# Fitting a helical minibinder to an MmyB-like domain

A binder at this site has to cover a chemically mixed surface, where greasy strand residues lie among charged side chains and loops with exposed backbone. Any polar group it buries gives up water and needs a new partner.

The target is a Streptomyces protein containing an MmyB-like transcription regulator ligand binding domain, and the 76-residue minibinder meets it with two helices and their connecting loop. All structures and binding effects here are computed, and none is measured.

Target sequence: MDTTAALVHGRSMATLAANAMAVALSPFFAPGVHTLRAAFLEPEMREFYRDWDGMTAKAVAYLRSVAGAAVDDPRMVELVGELSLRSDRFRTLWARQDVRRKTSGTSRLLHPQVGTMDLRYEKLALPGAPGQMLITYHAEPGSTSYERLRLLAHLAARPGSGQEDGARQGAS

Starting binder: MKKKKKKLTYKEFRKALKELVKIISEKLKKHGFTPETLLKAVLAVGKFIAAFLKAEKDGSDAEEIIKKLEKYLKKN

This is the structural model for those sequences.
């Protein structure tokens, strides 16, 4: 198993494809899951992001940047509607109307099996598929975070772990 | 001009990753944005980054890594 997580988000930030390492980082990165929805509504994701406040603010600003002035994707409309009804945090952030496109940085994570990890991420647009983003997470070889990724890859490669590569039919 | 083993910077990593995504996107446009082709893209990128970062540490040639991944993508 590779020590690099990779996944593709659709326009509404649902996961369309993910390698086994991405799913090992979080079950909410699995194909068919709306990672942004999980970040706001799932307690495990609040614990997973050590800077949950910063992450949610950046995620909503990014969502606004790709949604533009009007939401034309039914899945995005449904997501924004659900989060507006179920999360005060989302309502507050969405009302701010911040727009931000940050394509690289560091995610500060707490994994339930392997502990804290600071992972570098890259977000890359897929030319030809508007709104689709390829996202990667990795660590510098030799770092503590890298060794924890290696441990996680080992644990996830065990038979019966349930963490595997996958993809799901998405909008396009 | 002498040829020497090129040390990789994070800037060069990001540049190489963008080039790989361009190649992958051309394949996706040709073969469609399907669950199968997106999975192949995800797997290829994961392997690339893992190999590239290991090569940075080991001093391996980044161009050889890109060439190997292009060959993998052509086969898949």
């Amino acid at each position: 198993m590779d020590t690099t997580a990779a996944l593709v988000h659709g326009r509404s930030m649902a996961t369309l494809a993910a390698n086994a390492m991405a799913v090992a980082l979080s079950p909410f990165f699995a194909p068919g899951v709306h990672t942004l929805r999980a970040a706001f509504l799932e307690p495990e994701m609040r614990e997973f992001y050590r800077d949950w406040d910063g992450m949610t603010a950046k995620a909503v600003a990014y969502l606004r940047s790709v949604a533009g002035a009007a939401v034309d994707d039914p899945r995005m409309v449904e997501l924004v509607g659900e989060l507006s009804l179920r999360s005060d945090r989302f309502r507050t952030l969405w009302a701010r109307q911040d727009v931000r496109r940050k394509t690289s940085g560091t995610s500060r994570l707490l994994h339930p099996q392997v502990g804290t990890m600071d992972l570098r991420y890259e977000k890359l647009a897929l030319p030809g598929a508007p709104g689709q983003m390829l996202i990667t997470y990795h660590a510098e070889p030799g770092s503590t975070s890298y060794e924890r990724l290696r441990l996680l890859a080992h644990l996830a490669a065990r038979p019966g772990s349930g963490q595997e590569d996958g993809a799901r039919q998405g909008a396009s | 001009m002498k040829k020497k083993k090129k040390k990789l910077t994070y800037k060069e990593f990001r540049k190489a990753l963008k080039e790989l995504v361009k190649i992958i996107s051309e394949k996706l446009k040709k073969h469609g944005f399907t669950p199968e082709t997106l999975l192949k893209a995800v797997l290829a990128v994961g392997k690339f980054i893992a190999a590239f970062l290991k090569a940075e540490k080991d001093g391996s040639d980044a161009e050889e890594i890109i060439k190997k991944l292009e060959k993998y993508l052509k086969k898949n």

Each mutant is made from the best design so far and compared with it. Substitutions are always in the binder.

## 1. R14->K

Q: What does lysine do at this first-helix position?

A: Predicted binding is unchanged, and the starting design stays. K14 keeps the salt bridge to target E122, though it loses arginine's packing against that residue. Either positive side chain appears to serve.

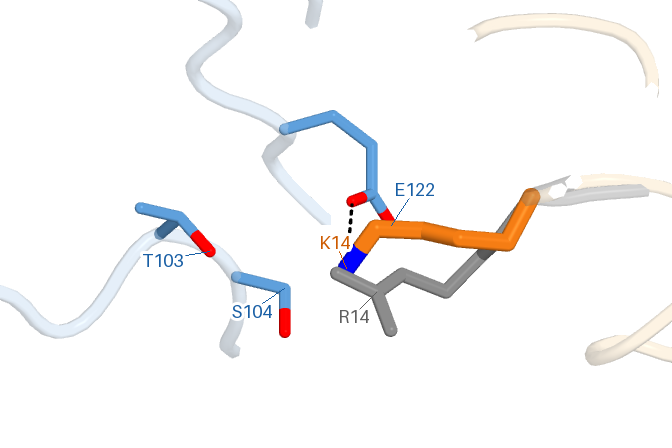
R14->K near target E122, with the old side chain gray, the new one orange and target residues blue. Here and below, any dashes link polar atoms that lie close in one sampled model; the discussion ignores those that don't recur across predictions.

## 2. F33->L

Q: How does leucine compare with phenylalanine in the connecting loop?

A: The mutant ranks worse and is dropped. F33 lies against target G128 and A129, whereas L33 reaches only A129. A flat ring probably covers the exposed glycine backbone better than a branched chain.

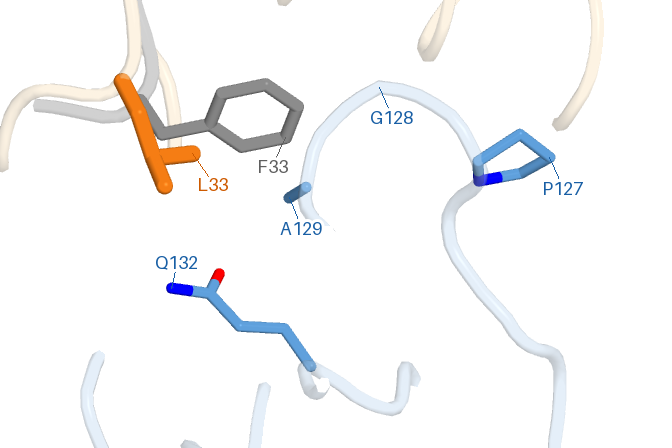
F33->L beside target G128 and A129.

## 3. V21->Y

Q: What happens with a larger side chain in the first helix?

A: Predicted binding is greatly reduced, so valine stays. V21 touches only target L124. Tyrosine adds target A125, L126, P127 and L134, with hydrogen bonds to the A125 and L126 backbone. These gains do not explain the result, though the ring may be crowding the site.

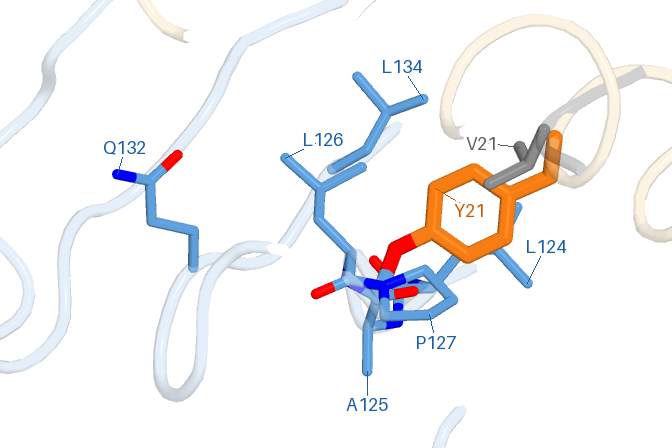
V21->Y among target L124, A125, L126, P127 and L134.

## 4. F33->M

Q: How does flexible methionine fare in the loop?

A: It is predicted to weaken binding and is not kept. Like leucine, it holds target A129 but loses G128, again suggesting that a ring matters. Binder E56 also comes near the like-charged target E140, which may contribute.

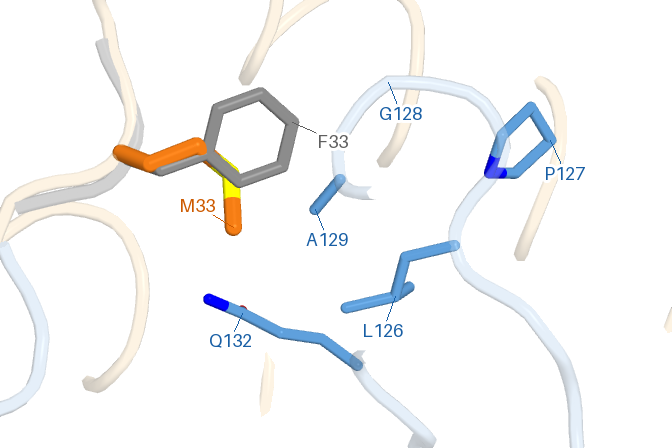
F33->M beside target G128 and A129.

## 5. K29->T and K57->A

Q: What follows from shortening a lysine in each helix?

A: The ranking is about the same, and neither substitution is adopted. K29 rests against target P127 and G128, which T29 only grazes, while A57 keeps the contact with target P141. Neither long side chain seems essential.

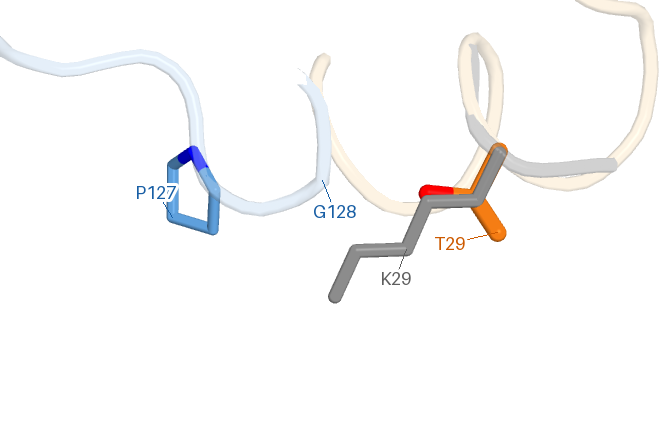
K29->T near target P127 and G128.

## 6. I49->F

Q: What does an aromatic ring do here in the second helix?

A: The modelled interface deteriorates, and the substitution is discarded. F49 meets the same target residues as isoleucine: T4, T136 and H138. However, binder L53 loses target H138 and binder K57 loses target P141, so the extra bulk may lift this end of the helix.

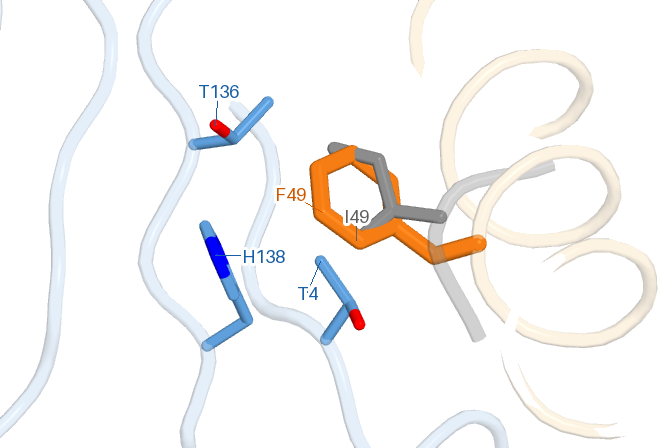
I49->F against target T4, T136 and H138.

## 7. Y10->E and L28->K

Q: What is the effect of these charges in the first helix?

A: The mutant ranks far worse and is set aside. No reliable bound arrangement emerges. Y10 originally hydrogen-bonds to target R120, E122 and H138, while L28 only brushes target L126. Replacing tyrosine with an acid near target E122 is a plausible cause, but the substitutions cannot be separated.

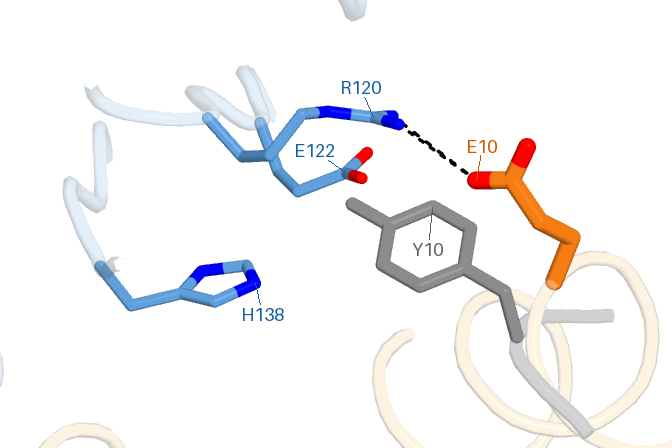
Y10->E near target R120, E122 and H138.

## 8. V42->G

Q: What happens when this second-helix side chain is removed?

A: Binding is predicted to be far weaker, so V42 remains. Valine nestles among target A6, L7, V8, A17, A18 and N19, while the glycine mutant cannot be placed with confidence. Glycine probably leaves a cavity and may also loosen the helix.

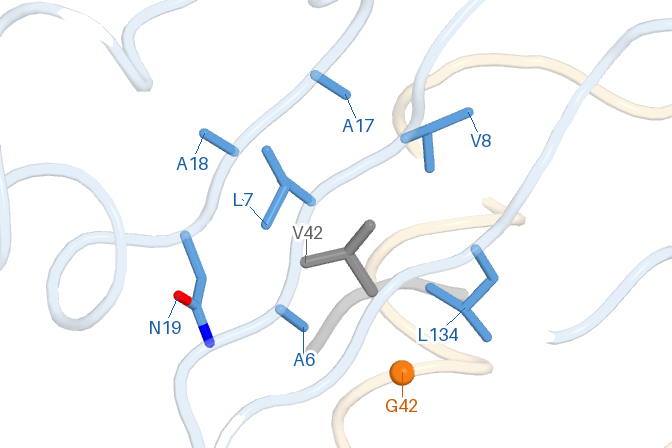
V42->G among target A6, L7, V8, A17, A18 and N19.

## 9. F33->G and L53->A

Q: How does the design respond to smaller residues in the loop and second helix?

A: Predicted binding falls sharply, and both substitutions are dropped. F33 normally covers target G128 and A129, and L53 meets target H138 and P141. The mutant's position on the target is uncertain. Lost hydrophobic surface may be responsible, but neither substitution can be singled out.

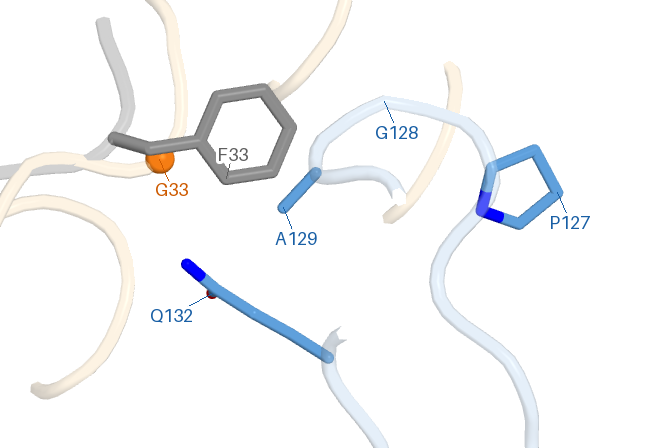
F33->G beside target G128 and A129.

## 10. V42->Y

Q: How does tyrosine fare at the position tried with glycine?

A: It ranks far worse and is not retained. No dependable complex is modelled, so its contacts are unknown. Together with the glycine result, this suggests that the hollow between target A6–V8 and A17–N19 needs filling but has little room beyond valine.

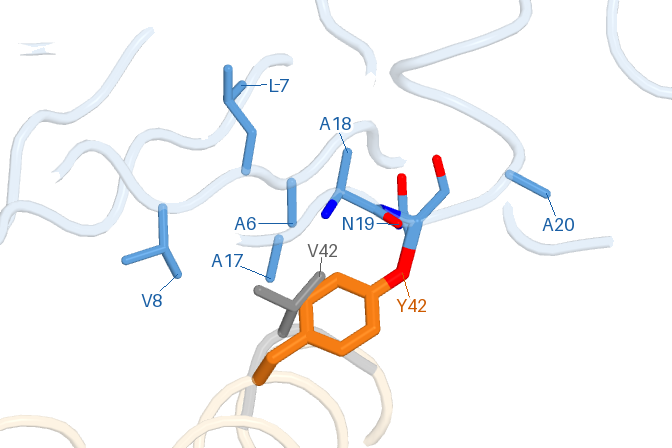
V42->Y among target A6, L7, V8, A17, A18 and N19.

## 11. I49->T and A50->T

Q: What do adjacent threonines do in the second helix?

A: The mutant is predicted to bind more tightly and becomes the best design so far, carrying both substitutions forward. T49 keeps target T4 and H138 but gives up T136. Where A50 scarcely reaches the target's N-terminal segment, T50 rests against target D2 and hydrogen-bonds to the T3 backbone and to T4. Binder K47 gains a backbone hydrogen bond with target D2. This polar network plausibly explains the gain, although neither substitution is tested alone.

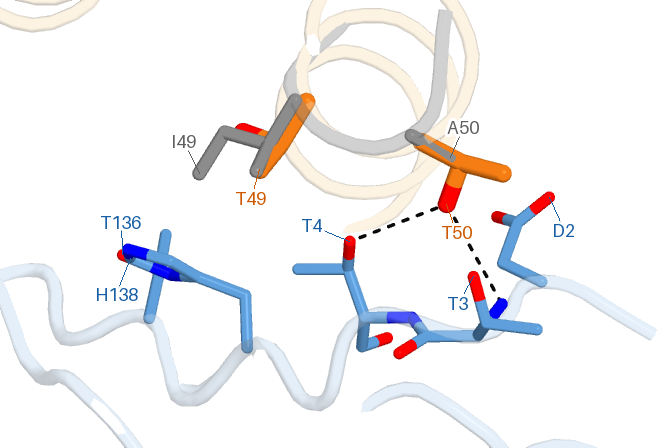
I49->T and A50->T near target D2, T3, T4, T136 and H138.

## 12. F33->Y

Q: What does adding a hydroxyl to the loop's ring do?

A: Predicted binding holds level, and F33 stays. Tyrosine preserves the contacts with target G128 and A129, adds L126 and hydrogen-bonds to the G128 backbone. The shared ring seems to be what counts, and the new bond may only repay the cost of shedding water.

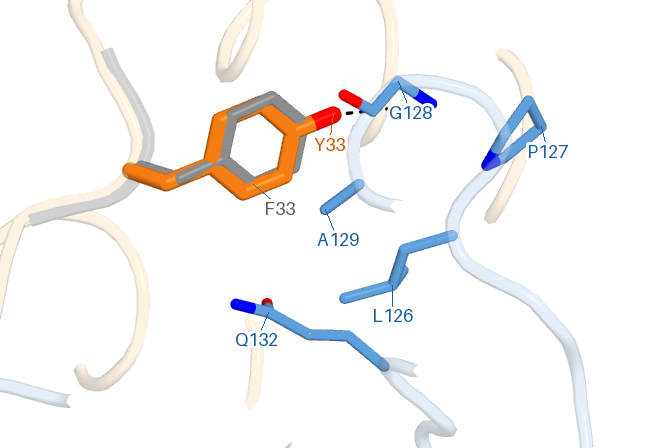
F33->Y beside target L126, G128 and A129.

## 13. F13->Y and L28->F

Q: How do these aromatic substitutions affect the first helix?

A: The mutant ranks about the same, so neither is carried forward. Y13 leans on target H138 just as phenylalanine does. F28 trades a faint touch on target L126 for no lasting contact, leaving the interface much as before.

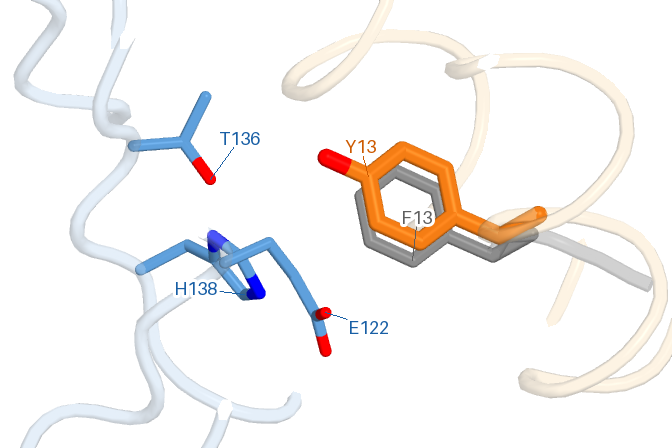
F13->Y near target E122, T136 and H138.

## 14. P35->E

Q: What does glutamate do near the start of the second helix?

A: Predicted binding is essentially unchanged, and proline stays. P35 touches A167, R168 and Q169 in the target's C-terminal tail, whereas E35 finds no consistent partner. Those tail contacts apparently contribute little.

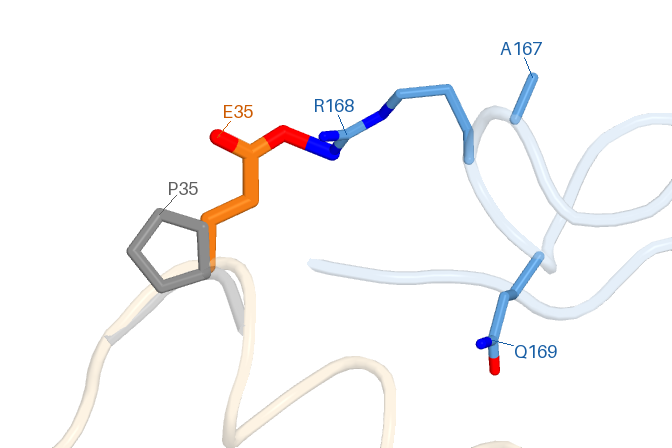
P35->E near target A167, R168 and Q169.

## 15. L17->I and L38->V

Q: What comes of replacing a leucine in each helix with a beta-branched residue?

A: The modelled interface deteriorates greatly, and both leucines stay. I17 keeps target L124 but loses E122, while position 38 shifts from target L16 to V8. Binder T49 also loses target H138, and binder T50 loses a backbone hydrogen bond with target T4. The altered shapes may unseat the helices, though either substitution could be responsible.

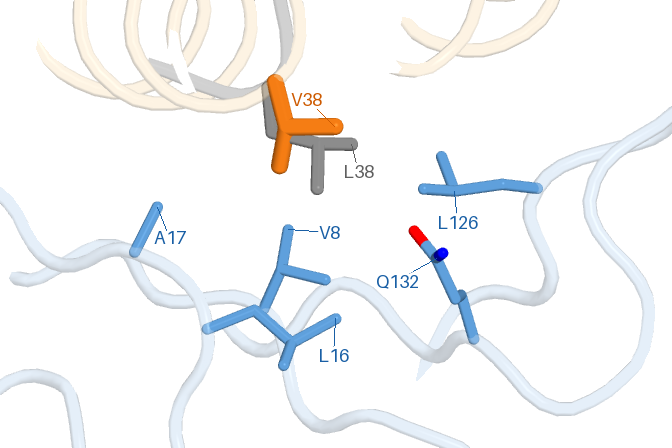
L38->V near target V8 and L16.

## 16. L53->T

Q: What does a smaller, polar residue do further along the second helix?

A: Predicted binding is improved, and this mutant becomes the best design so far. L53 touches target H138 and P141, while T53 touches P141 and Y146. Binder E56 gains a salt bridge with target R120 and a contact with P141, although binder Y10 and T49 lose their links to target H138. The smaller side chain may let the helix settle where the charges can pair.

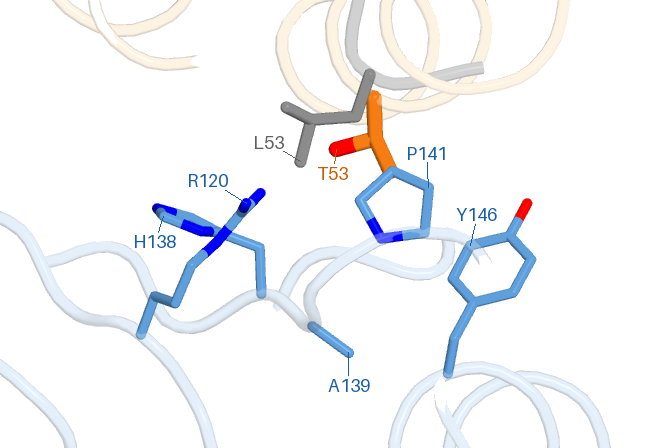
L53->T among target R120, H138, P141 and Y146.

## The resulting design

The overall best carries I49->T, A50->T and L53->T. It ranks far better than the start, and its interface is predicted with confidence.

Final binder: MKKKKKKLTYKEFRKALKELVKIISEKLKKHGFTPETLLKAVLAVGKFTTAFTKAEKDGSDAEEIIKKLEKYLKKN

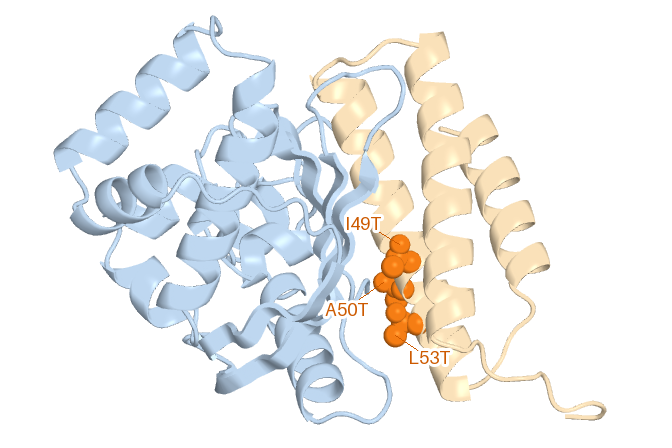
The whole final complex, with the target pale blue, the binder pale orange and side chains that differ from the start as orange spheres.

## What this target wants

The predictions favor closely fitted hydrophobic residues against the target's strands: binder V42 in the hollow around target A6 and A18, and binder V21 against target L124. They also favor keeping binder L17 and L38, which are tested only together. Binder position 33 suits an aromatic ring over target G128 and A129.

At the polar margins, the favored binder has threonines at 49 and 50 beside target D2–T4, and another at 53 beside target P141 and Y146. Binder Y10 and a positive residue at 14 engage target E122, while binder E56 pairs with target R120. Binder positions 29, 35 and 57 appear tolerant.

The predictions argue against bulky rings at binder positions 21, 42 and 49, glycine at 42, leucine or methionine at 33, and the pairing of Y10->E with L28->K. Extra contacts alone do not assure tighter predicted binding, so match each side chain to the space and polarity it faces.